The target is a metal-dependent phosphohydrolase from Desulfovibrionaceae.

Target sequence: MSGNPWNQTFSGLAFDLLDPLSNMVNIKDIAHALSNQCRFNGHCKRFYSVAEHCVYVSRVVPKPMRYLALLHDAAETYTNDITRPLKSLLPDFRDVESRIWEVVAHRLNLPREIPEEIHVADQRLLATESEYLMAPAPRPWMVGVEPYDLREIGLRHPGQFGLLPRDAHRMFLERFAELSILEDRS

Starting antibody Fv, numbered sequentially along each chain: VH: EVKLVESGGGLVQPGGSLKLSCATSGFTFSKYAMYWVRQNSEKRLEWVAFILYDGSRQFYADIVKGRFTISRDNAKNTLYLQMSRLKSEDTAMYYCTRDAYSSDDEPRIGFYFKDWGQGTLVTVSA VL: DIQMTQTTSSLSASLGDRVTISCRASQDVYDMLNWYQQKPDGTVKLLIFYADKLHSGVPSRFSGSGSGTDYSLTISNLEQEDIATYFCQQYDFLKLTFGGGTKLEIL

Predicted complex (target, then binder):
Amino acid sequence: MSGNPWNQTFSGLAFDLLDPLSNMVNIKDIAHALSNQCRFNGHCKRFYSVAEHCVYVSRVVPKPMRYLALLHDAAETYTNDITRPLKSLLPDFRDVESRIWEVVAHRLNLPREIPEEIHVADQRLLATESEYLMAPAPRPWMVGVEPYDLREIGLRHPGQFGLLPRDAHRMFLERFAELSILEDRS
Amino acid sequence: EVKLVESGGGLVQPGGSLKLSCATSGFTFSKYAMYWVRQNSEKRLEWVAFILYDGSRQFYADIVKGRFTISRDNAKNTLYLQMSRLKSEDTAMYYCTRDAYSSDDEPRIGFYFKDWGQGTLVTVSA
Amino acid sequence: DIQMTQTTSSLSASLGDRVTISCRASQDVYDMLNWYQQKPDGTVKLLIFYADKLHSGVPSRFSGSGSGTDYSLTISNLEQEDIATYFCQQYDFLKLTFGGGTKLEIL
Repeated sequence: MSGNPWNQTFSGLAFDLLDPLSNMVNIKDIAHALSNQCRFNGHCKRFYSVAEHCVYVSRVVPKPMRYLALLHDAAETYTNDITRPLKSLLPDFRDVESRIWEVVAHRLNLPREIPEEIHVADQRLLATESEYLMAPAPRPWMVGVEPYDLREIGLRHPGQFGLLPRDAHRMFLERFAELSILEDRS
Repeated sequence: EVKLVESGGGLVQPGGSLKLSCATSGFTFSKYAMYWVRQNSEKRLEWVAFILYDGSRQFYADIVKGRFTISRDNAKNTLYLQMSRLKSEDTAMYYCTRDAYSSDDEPRIGFYFKDWGQGTLVTVSA
Repeated sequence: DIQMTQTTSSLSASLGDRVTISCRASQDVYDMLNWYQQKPDGTVKLLIFYADKLHSGVPSRFSGSGSGTDYSLTISNLEQEDIATYFCQQYDFLKLTFGGGTKLEIL
């Protein structure tokens, strides 16, 4: 056994944080972990998961990018969702996260580079999430993009935000399976 | 009311061919993924084939790949299964089934069989 | 492929009884499991999806439970119309496999 730090995954694997291998990565661990990880460090008015967020991002990007959009935060399976201000103070964490992403992307047959359209969608969705799930901001946020309308992300009502982990897990896996069919990811 | 009516079953010799049809009504056919599922004489159920709501994607159980072709005509609200090089183990009641979800309101495929027809019997006699 | 096993092929019970039908997967199916009812005339209906969610119009005396590899269908207060064969089915990534079925007879 290496002396490297490791975490146990949902499927019972030992995930090596410094030297990850692609056989340590699978979609079931990703769906499980992301559906149990809260966005905004848990400060939303109700539980809101990374998995639910990823499904919505996948709905607002161009068709060729939807599979990648669903999976763009998959490295958080192994690192958690660390807020951007905190992450900016942790350069070693960013190096670890980048290496984990390389392995995850390889395992899932994804490009390493995330297109600008996904970054824009991610930031616009952040604005939507902040509007409906956070208390009024005490000062301006740094993100200056227009939020999505709820219908653009497939919601009719603000109360549809905040699926509990089991339902977010199902939504994520159903979207993954759907996009695998539609995007010819055989 | 959702209706799925299979037809085209019958007796066929090994190596023969048969085309099954499923006439549908009571829902917008072109919005639903569709399946064929079969049940043998021992009552075991087995998924056979899948076709996406627009017909652009098809998937098959390994045991029928290369021999069976699923297709649909959305203008006629009809699902088809073309079977060739039939074997005795293909003897079964063939069911037409509809997916749980439609392509409306942000597409979702549930991958489970919400509505079932009454079946059409295919007998491959040796 | 994932194998689904229903070890009890036939089960007898009395009206009003509570019965439990078991289903085991060869590997974790992550609650992606359904239950179907096939009446003696061949009619098939979905009862339970996602392990424990009751399909619309299904009587509340039906319930599903389980996780991982072990799942169950429970029928409380058995009625004559419950004479049927019950199948479990997993639906992971288009690899759709069924259990062998459990025939329920009422004495």

All structures and binding outcomes here were computed, and none was measured.

The first candidate carried VH P107→T in CDR-H3, where the proline only grazed the target's E178. This variant seemed, in the prediction, to bind less strongly than the starting design, which was retained. No reliable pose emerged, so its contacts could not be read. Proline restricts the backbone, and losing it may have loosened the loop.

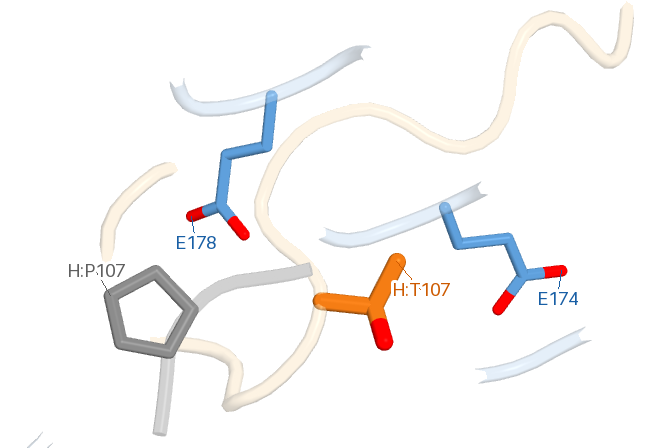
VH P107→T near target E174 and E178, with the old side chain in gray, the new one in orange and the target's residues in blue. The close-ups each come from a single predicted structure, whose polar contacts are dashed; the text goes by what most predictions agree on, which may be fewer bonds.

VL Y30→D replaced a CDR-L1 tyrosine that lay against the target's F10, K28 and H169. Of the two, the starting design and the variant, the better predicted binder was the variant, which became the best design so far. The aspartate formed a salt bridge with target K28 and touched H169 and L173. The backbone of VL D28 also gained a hydrogen bond to K28, while VL F93 lost contact with it. That lysine probably favored an acidic partner over an aromatic ring.

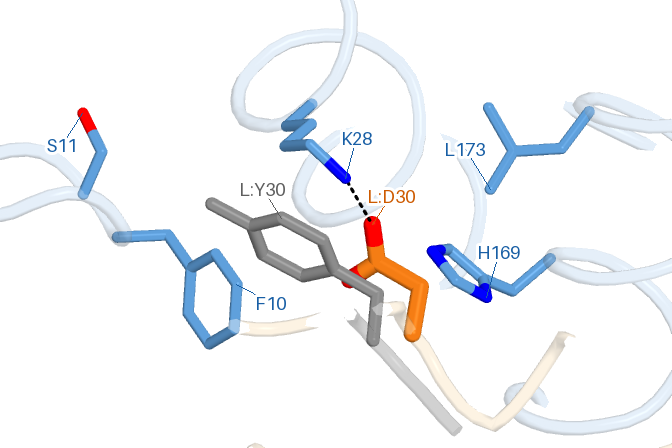
VL Y30→D with target F10, K28, H169 and L173.

In CDR-H3, VH Y101→K removed a tyrosine that hydrogen-bonded to target R170. Swapped into the best design so far, the substitution boosted predicted binding and was carried forward. The lysine sat close to R170, a pairing of like charges that would ordinarily be unfavorable, and VL F93 regained contact with target K28. These contacts did not readily explain the gain.

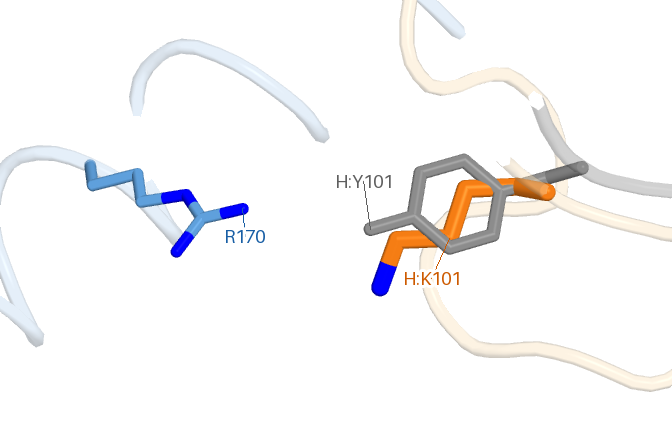
VH Y101→K beside target R170.

VH F59→Y added a hydroxyl to a CDR-H2 ring resting on target I181. The sequence containing it was predicted to bind more tightly and became the best design so far. The tyrosine stayed on I181 and added a hydrogen bond to D184, in the target loop just past that helix. Elsewhere, VH R108 settled against target E178, and VH K101 was no longer close to R170. The likely benefit was a polar contact gained with no sacrifice of packing.

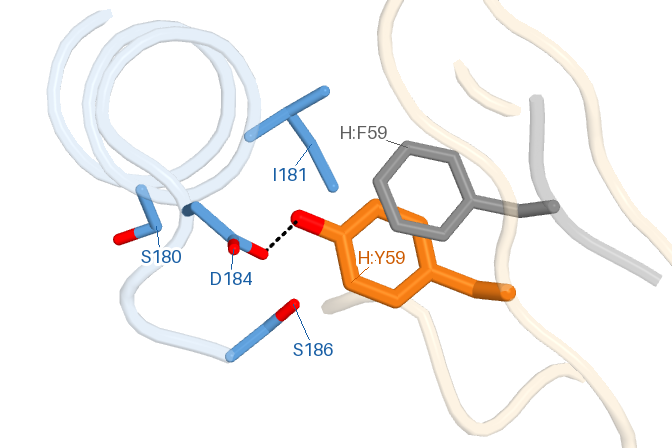
VH F59→Y with target I181 and D184.

VL D28→E lengthened a CDR-L1 residue that touched target F10 and used its backbone to hydrogen-bond to K28. The variant appeared, by computation, to bind about as strongly as the best design so far and was not adopted. Glutamate kept both contacts, as might be expected when the charge is conserved and the hydrogen bond comes from the main chain.

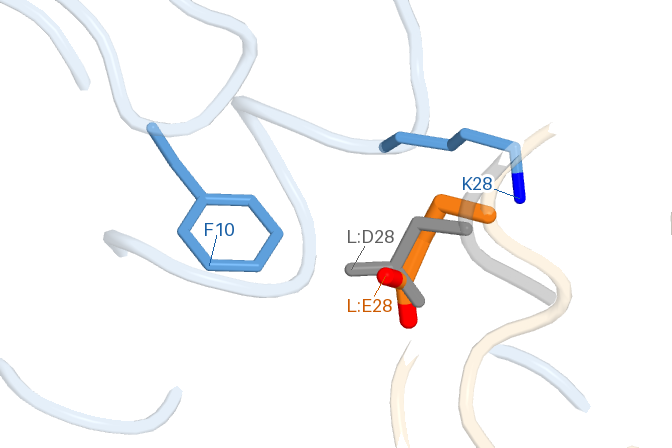
VL D28→E near target F10 and K28.

VL Y91→S shrank a CDR-L3 residue that had no persistent contact with the target. Between this variant and the best design so far, the latter was the better predicted binder by a wide margin. The variant could not be placed on the target with confidence. The tyrosine may have supported the surrounding loops from within the antibody, a role that a small serine would fill poorly.

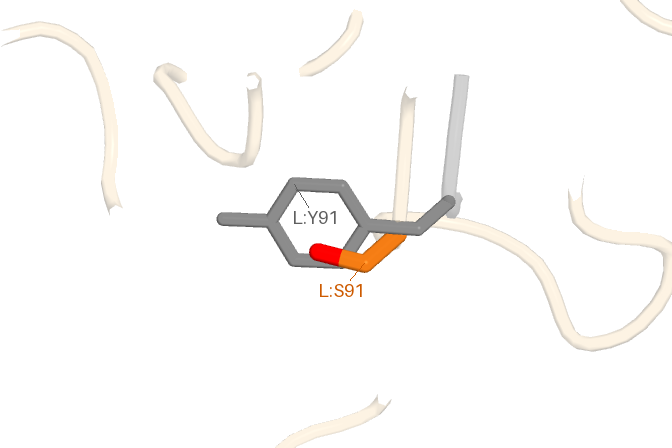
VL Y91→S, with no target residue near enough to be drawn.

Also in CDR-L3, VL F93→V replaced a ring that lay on target F176 and A177. Introducing it left predicted binding essentially unaltered, and the phenylalanine stayed. Valine made no lasting target contact. The hydrogen bond from VL D28 to target K28 also disappeared, as did the contact between VL L94 and target I181. Apparently these interactions contributed little, even though they were visible in the model.

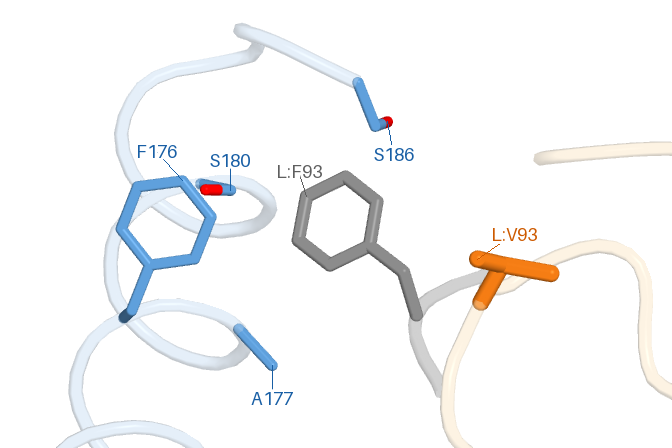
VL F93→V near target F176 and A177.

VH F50→Y put a hydroxyl on another CDR-H2 ring that pressed against target I181. The resulting sequence was predicted to bind much more loosely and was set aside. The tyrosine still touched I181 but formed no hydrogen bond with the target, and VH I109 replaced VH P107 against target E178. Enclosing a polar group without a partner is costly, which may be why the substitution that helped at VH 59 hurt here.

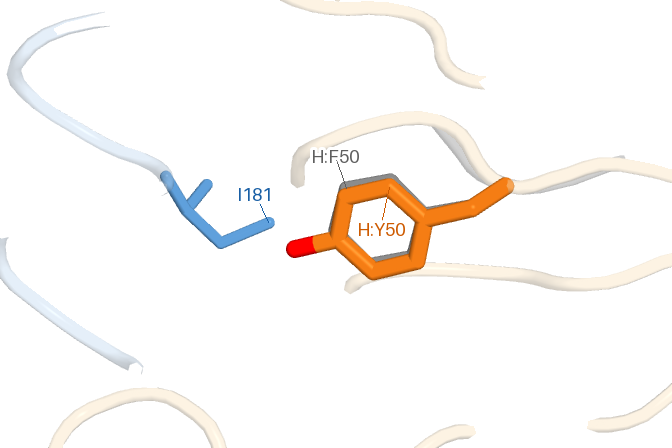
VH F50→Y beside target I181.

VH P107→M returned to the CDR-H3 proline, which by then rested on target E174 and E178. This variant seemed, in the model, to bind less strongly than the best design so far and was dropped. Methionine touched target E174 and R175 but not E178, while VH E106 reached target G154. As with threonine, the loss of proline's backbone constraint was a plausible cause.

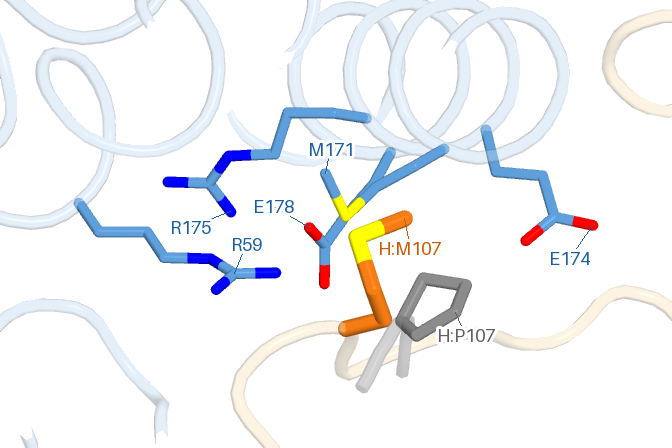
VH P107→M with target E174, R175 and E178.

VH P107→K placed a positive charge where the same proline met target E174 and E178. Of the two, the best design so far was by far the better predicted binder, so proline remained. The lysine did form a salt bridge with E174, but neighboring contacts shifted. VH E106 lost its salt bridge with target R59 and touched G154, and VH I109 gained packing and a backbone hydrogen bond with E178. Three chemically different replacements had all fared worse, suggesting that loop shape mattered more here than charge pairing.

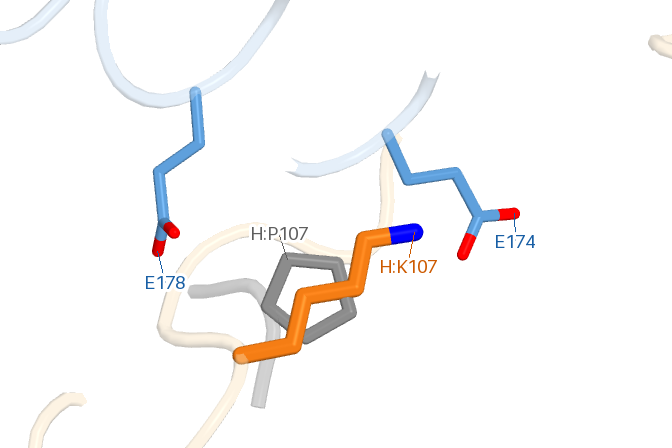
VH P107→K with target E174 and E178.

VH Y59→D exchanged the tyrosine that lay on target I181 and hydrogen-bonded to D184 for a short acid. Placed in the best design so far, it impaired predicted binding and was not kept. The aspartate held no stable contact with the target. It was probably too short and polar to cover I181, and its charge was ill suited to D184.

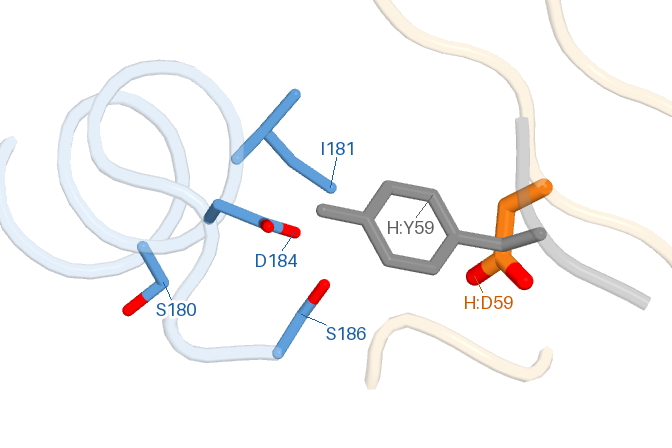
VH Y59→D near target I181 and D184.

VH F111→L trimmed a CDR-H3 side chain that touched target A177 and I181. The sequence with leucine was computed to bind more tightly and became the best design so far. Leucine kept the contact with I181 and gave up A177, while VL M32 gained a contact with target R170. A smaller hydrophobic side chain may have let the antibody sit more comfortably along the helix.

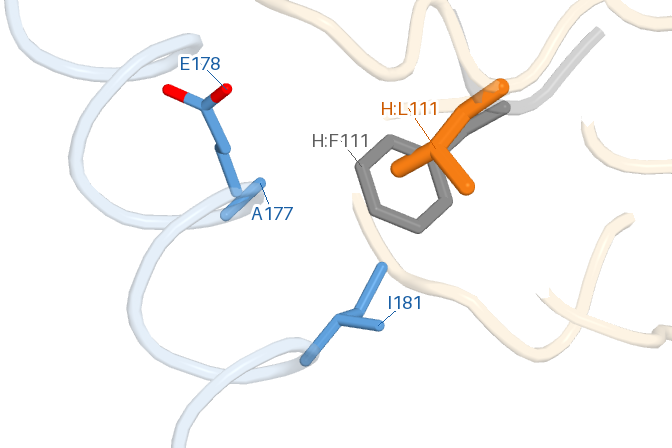
VH F111→L with target A177 and I181.

VH R57→K altered a CDR-H2 arginine that hydrogen-bonded to the backbone of target I181 and L182 and lay against D184. The variant's predicted binding seemed about as strong as that of the best design so far, and arginine was retained. Lysine lost the backbone hydrogen bonds but kept touching D184 and formed a salt bridge with it. One kind of polar contact may have compensated for the other.

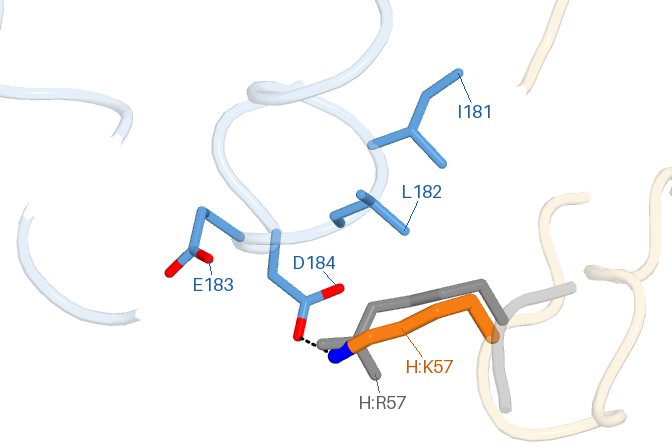
VH R57→K with target I181, L182 and D184.

VL H55→E changed a CDR-L2 residue with no regular target contact. Neither the variant nor the best design so far stood out as the better predicted binder, so histidine stayed. Glutamate did not engage the target either, which probably explains the tolerance. VL M32 lost its contacts with target R170 and L173, at no evident cost.

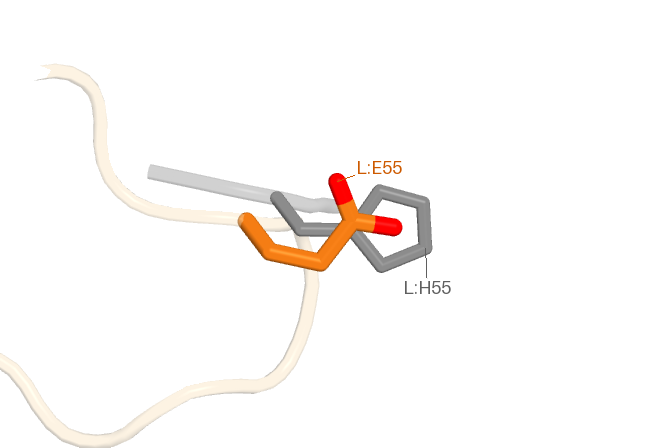
VL H55→E, with no target residue within drawing distance.

VH F50→Y was tried again, now alongside VH L111, with the phenylalanine still against target I181. Swapped into this background, the substitution weakened predicted binding, though less severely than before, and was discarded. Tyrosine again touched I181 without hydrogen-bonding to the target. VH I109 gained contacts with target E178 and L182, and VL F93 with S186, while VL M32 lost R170. An unsatisfied hydroxyl remained a likely explanation.

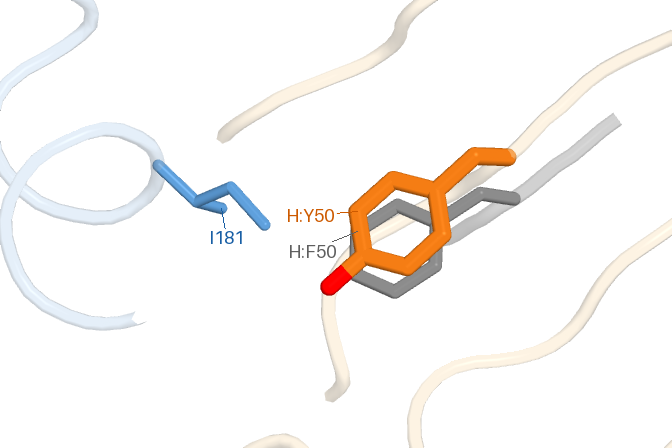
VH F50→Y next to target I181.

VH Y59→F removed the hydroxyl from a tyrosine that now hydrogen-bonded to both target D184 and the backbone of I181, besides resting on I181. This sequence was predicted to bind more loosely, and tyrosine was kept. Phenylalanine preserved only the packing, and VL M32 lost its contact with target R170. The reversal supported the inference that the hydroxyl produced the earlier gain.

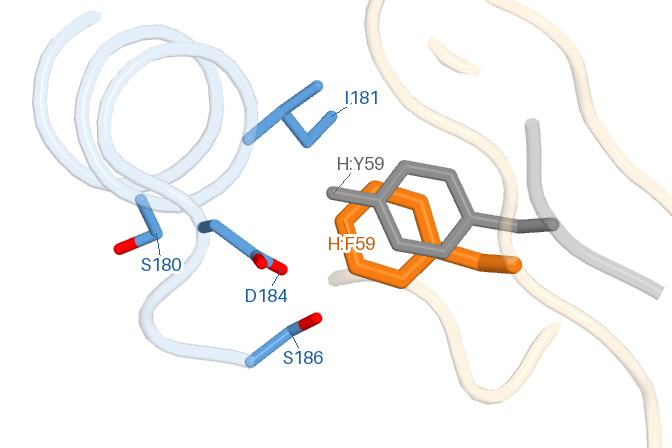
VH Y59→F with target I181 and D184.

VL D30→Y restored the original residue in place of the aspartate that paired with target K28 and touched H169 and L173. The variant appeared, in the prediction, to bind far less strongly than the best design so far and was rejected. Tyrosine touched all three residues and F10, but formed no salt bridge. The heavy chain's contacts changed too: VH E106 traded target R59 for R66, VH K101 paired with target E174, and VH R57 lost its hydrogen bond to target I181. The charge pair with K28 may therefore have helped position the whole antibody.

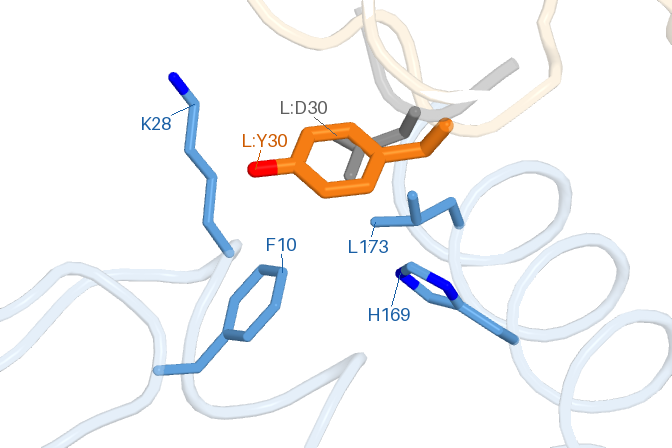
VL D30→Y with target F10, K28, H169 and L173.

The best design overall combined VH F59→Y/Y101→K/F111→L with VL Y30→D. It was predicted to bind far better than the starting design, and its interface was modelled with confidence.

Final sequence: VH: EVKLVESGGGLVQPGGSLKLSCATSGFTFSKYAMYWVRQNSEKRLEWVAFILYDGSRQYYADIVKGRFTISRDNAKNTLYLQMSRLKSEDTAMYYCTRDAKSSDDEPRIGLYFKDWGQGTLVTVSA VL: DIQMTQTTSSLSASLGDRVTISCRASQDVDDMLNWYQQKPDGTVKLLIFYADKLHSGVPSRFSGSGSGTDYSLTISNLEQEDIATYFCQQYDFLKLTFGGGTKLEIL

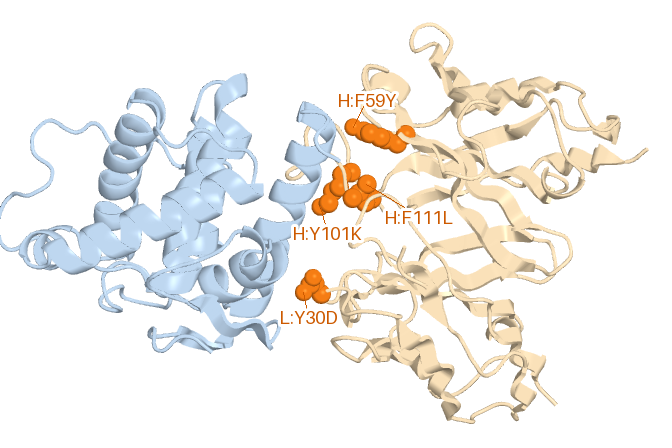
The final complex, with the target in pale blue, the binder in pale orange and the side chains that differ from the start as orange spheres.

For this target, the predictions favored a hydrophobic cluster around I181 with polar contacts at its edge. Phenylalanine suited VH 50 and leucine suited VH 111, with VH I109 also on target I181 and VH L52 on L182. VH 59 did best with tyrosine, which could cover I181 and hydrogen-bond to D184. Either arginine or lysine served at VH 57.

On the light chain, the predictions favored aspartate at VL 30, facing target K28. VL D92 also paired with K28, and VL D31 and D52 with R166, although those positions were never varied. In CDR-H3, proline was preferred at VH 107, and lysine outperformed tyrosine at VH 101 for reasons that remained unclear. VL 28, 55 and 93 each tolerated the one replacement tried.

The predictions argued against adding a hydroxyl at VH 50, removing the hydroxyl or ring at VH 59, and replacing VH P107, even to gain a salt bridge. They also disfavored trading VL D30 for tyrosine and shrinking VL Y91, which appeared to matter despite having no persistent contact with the target.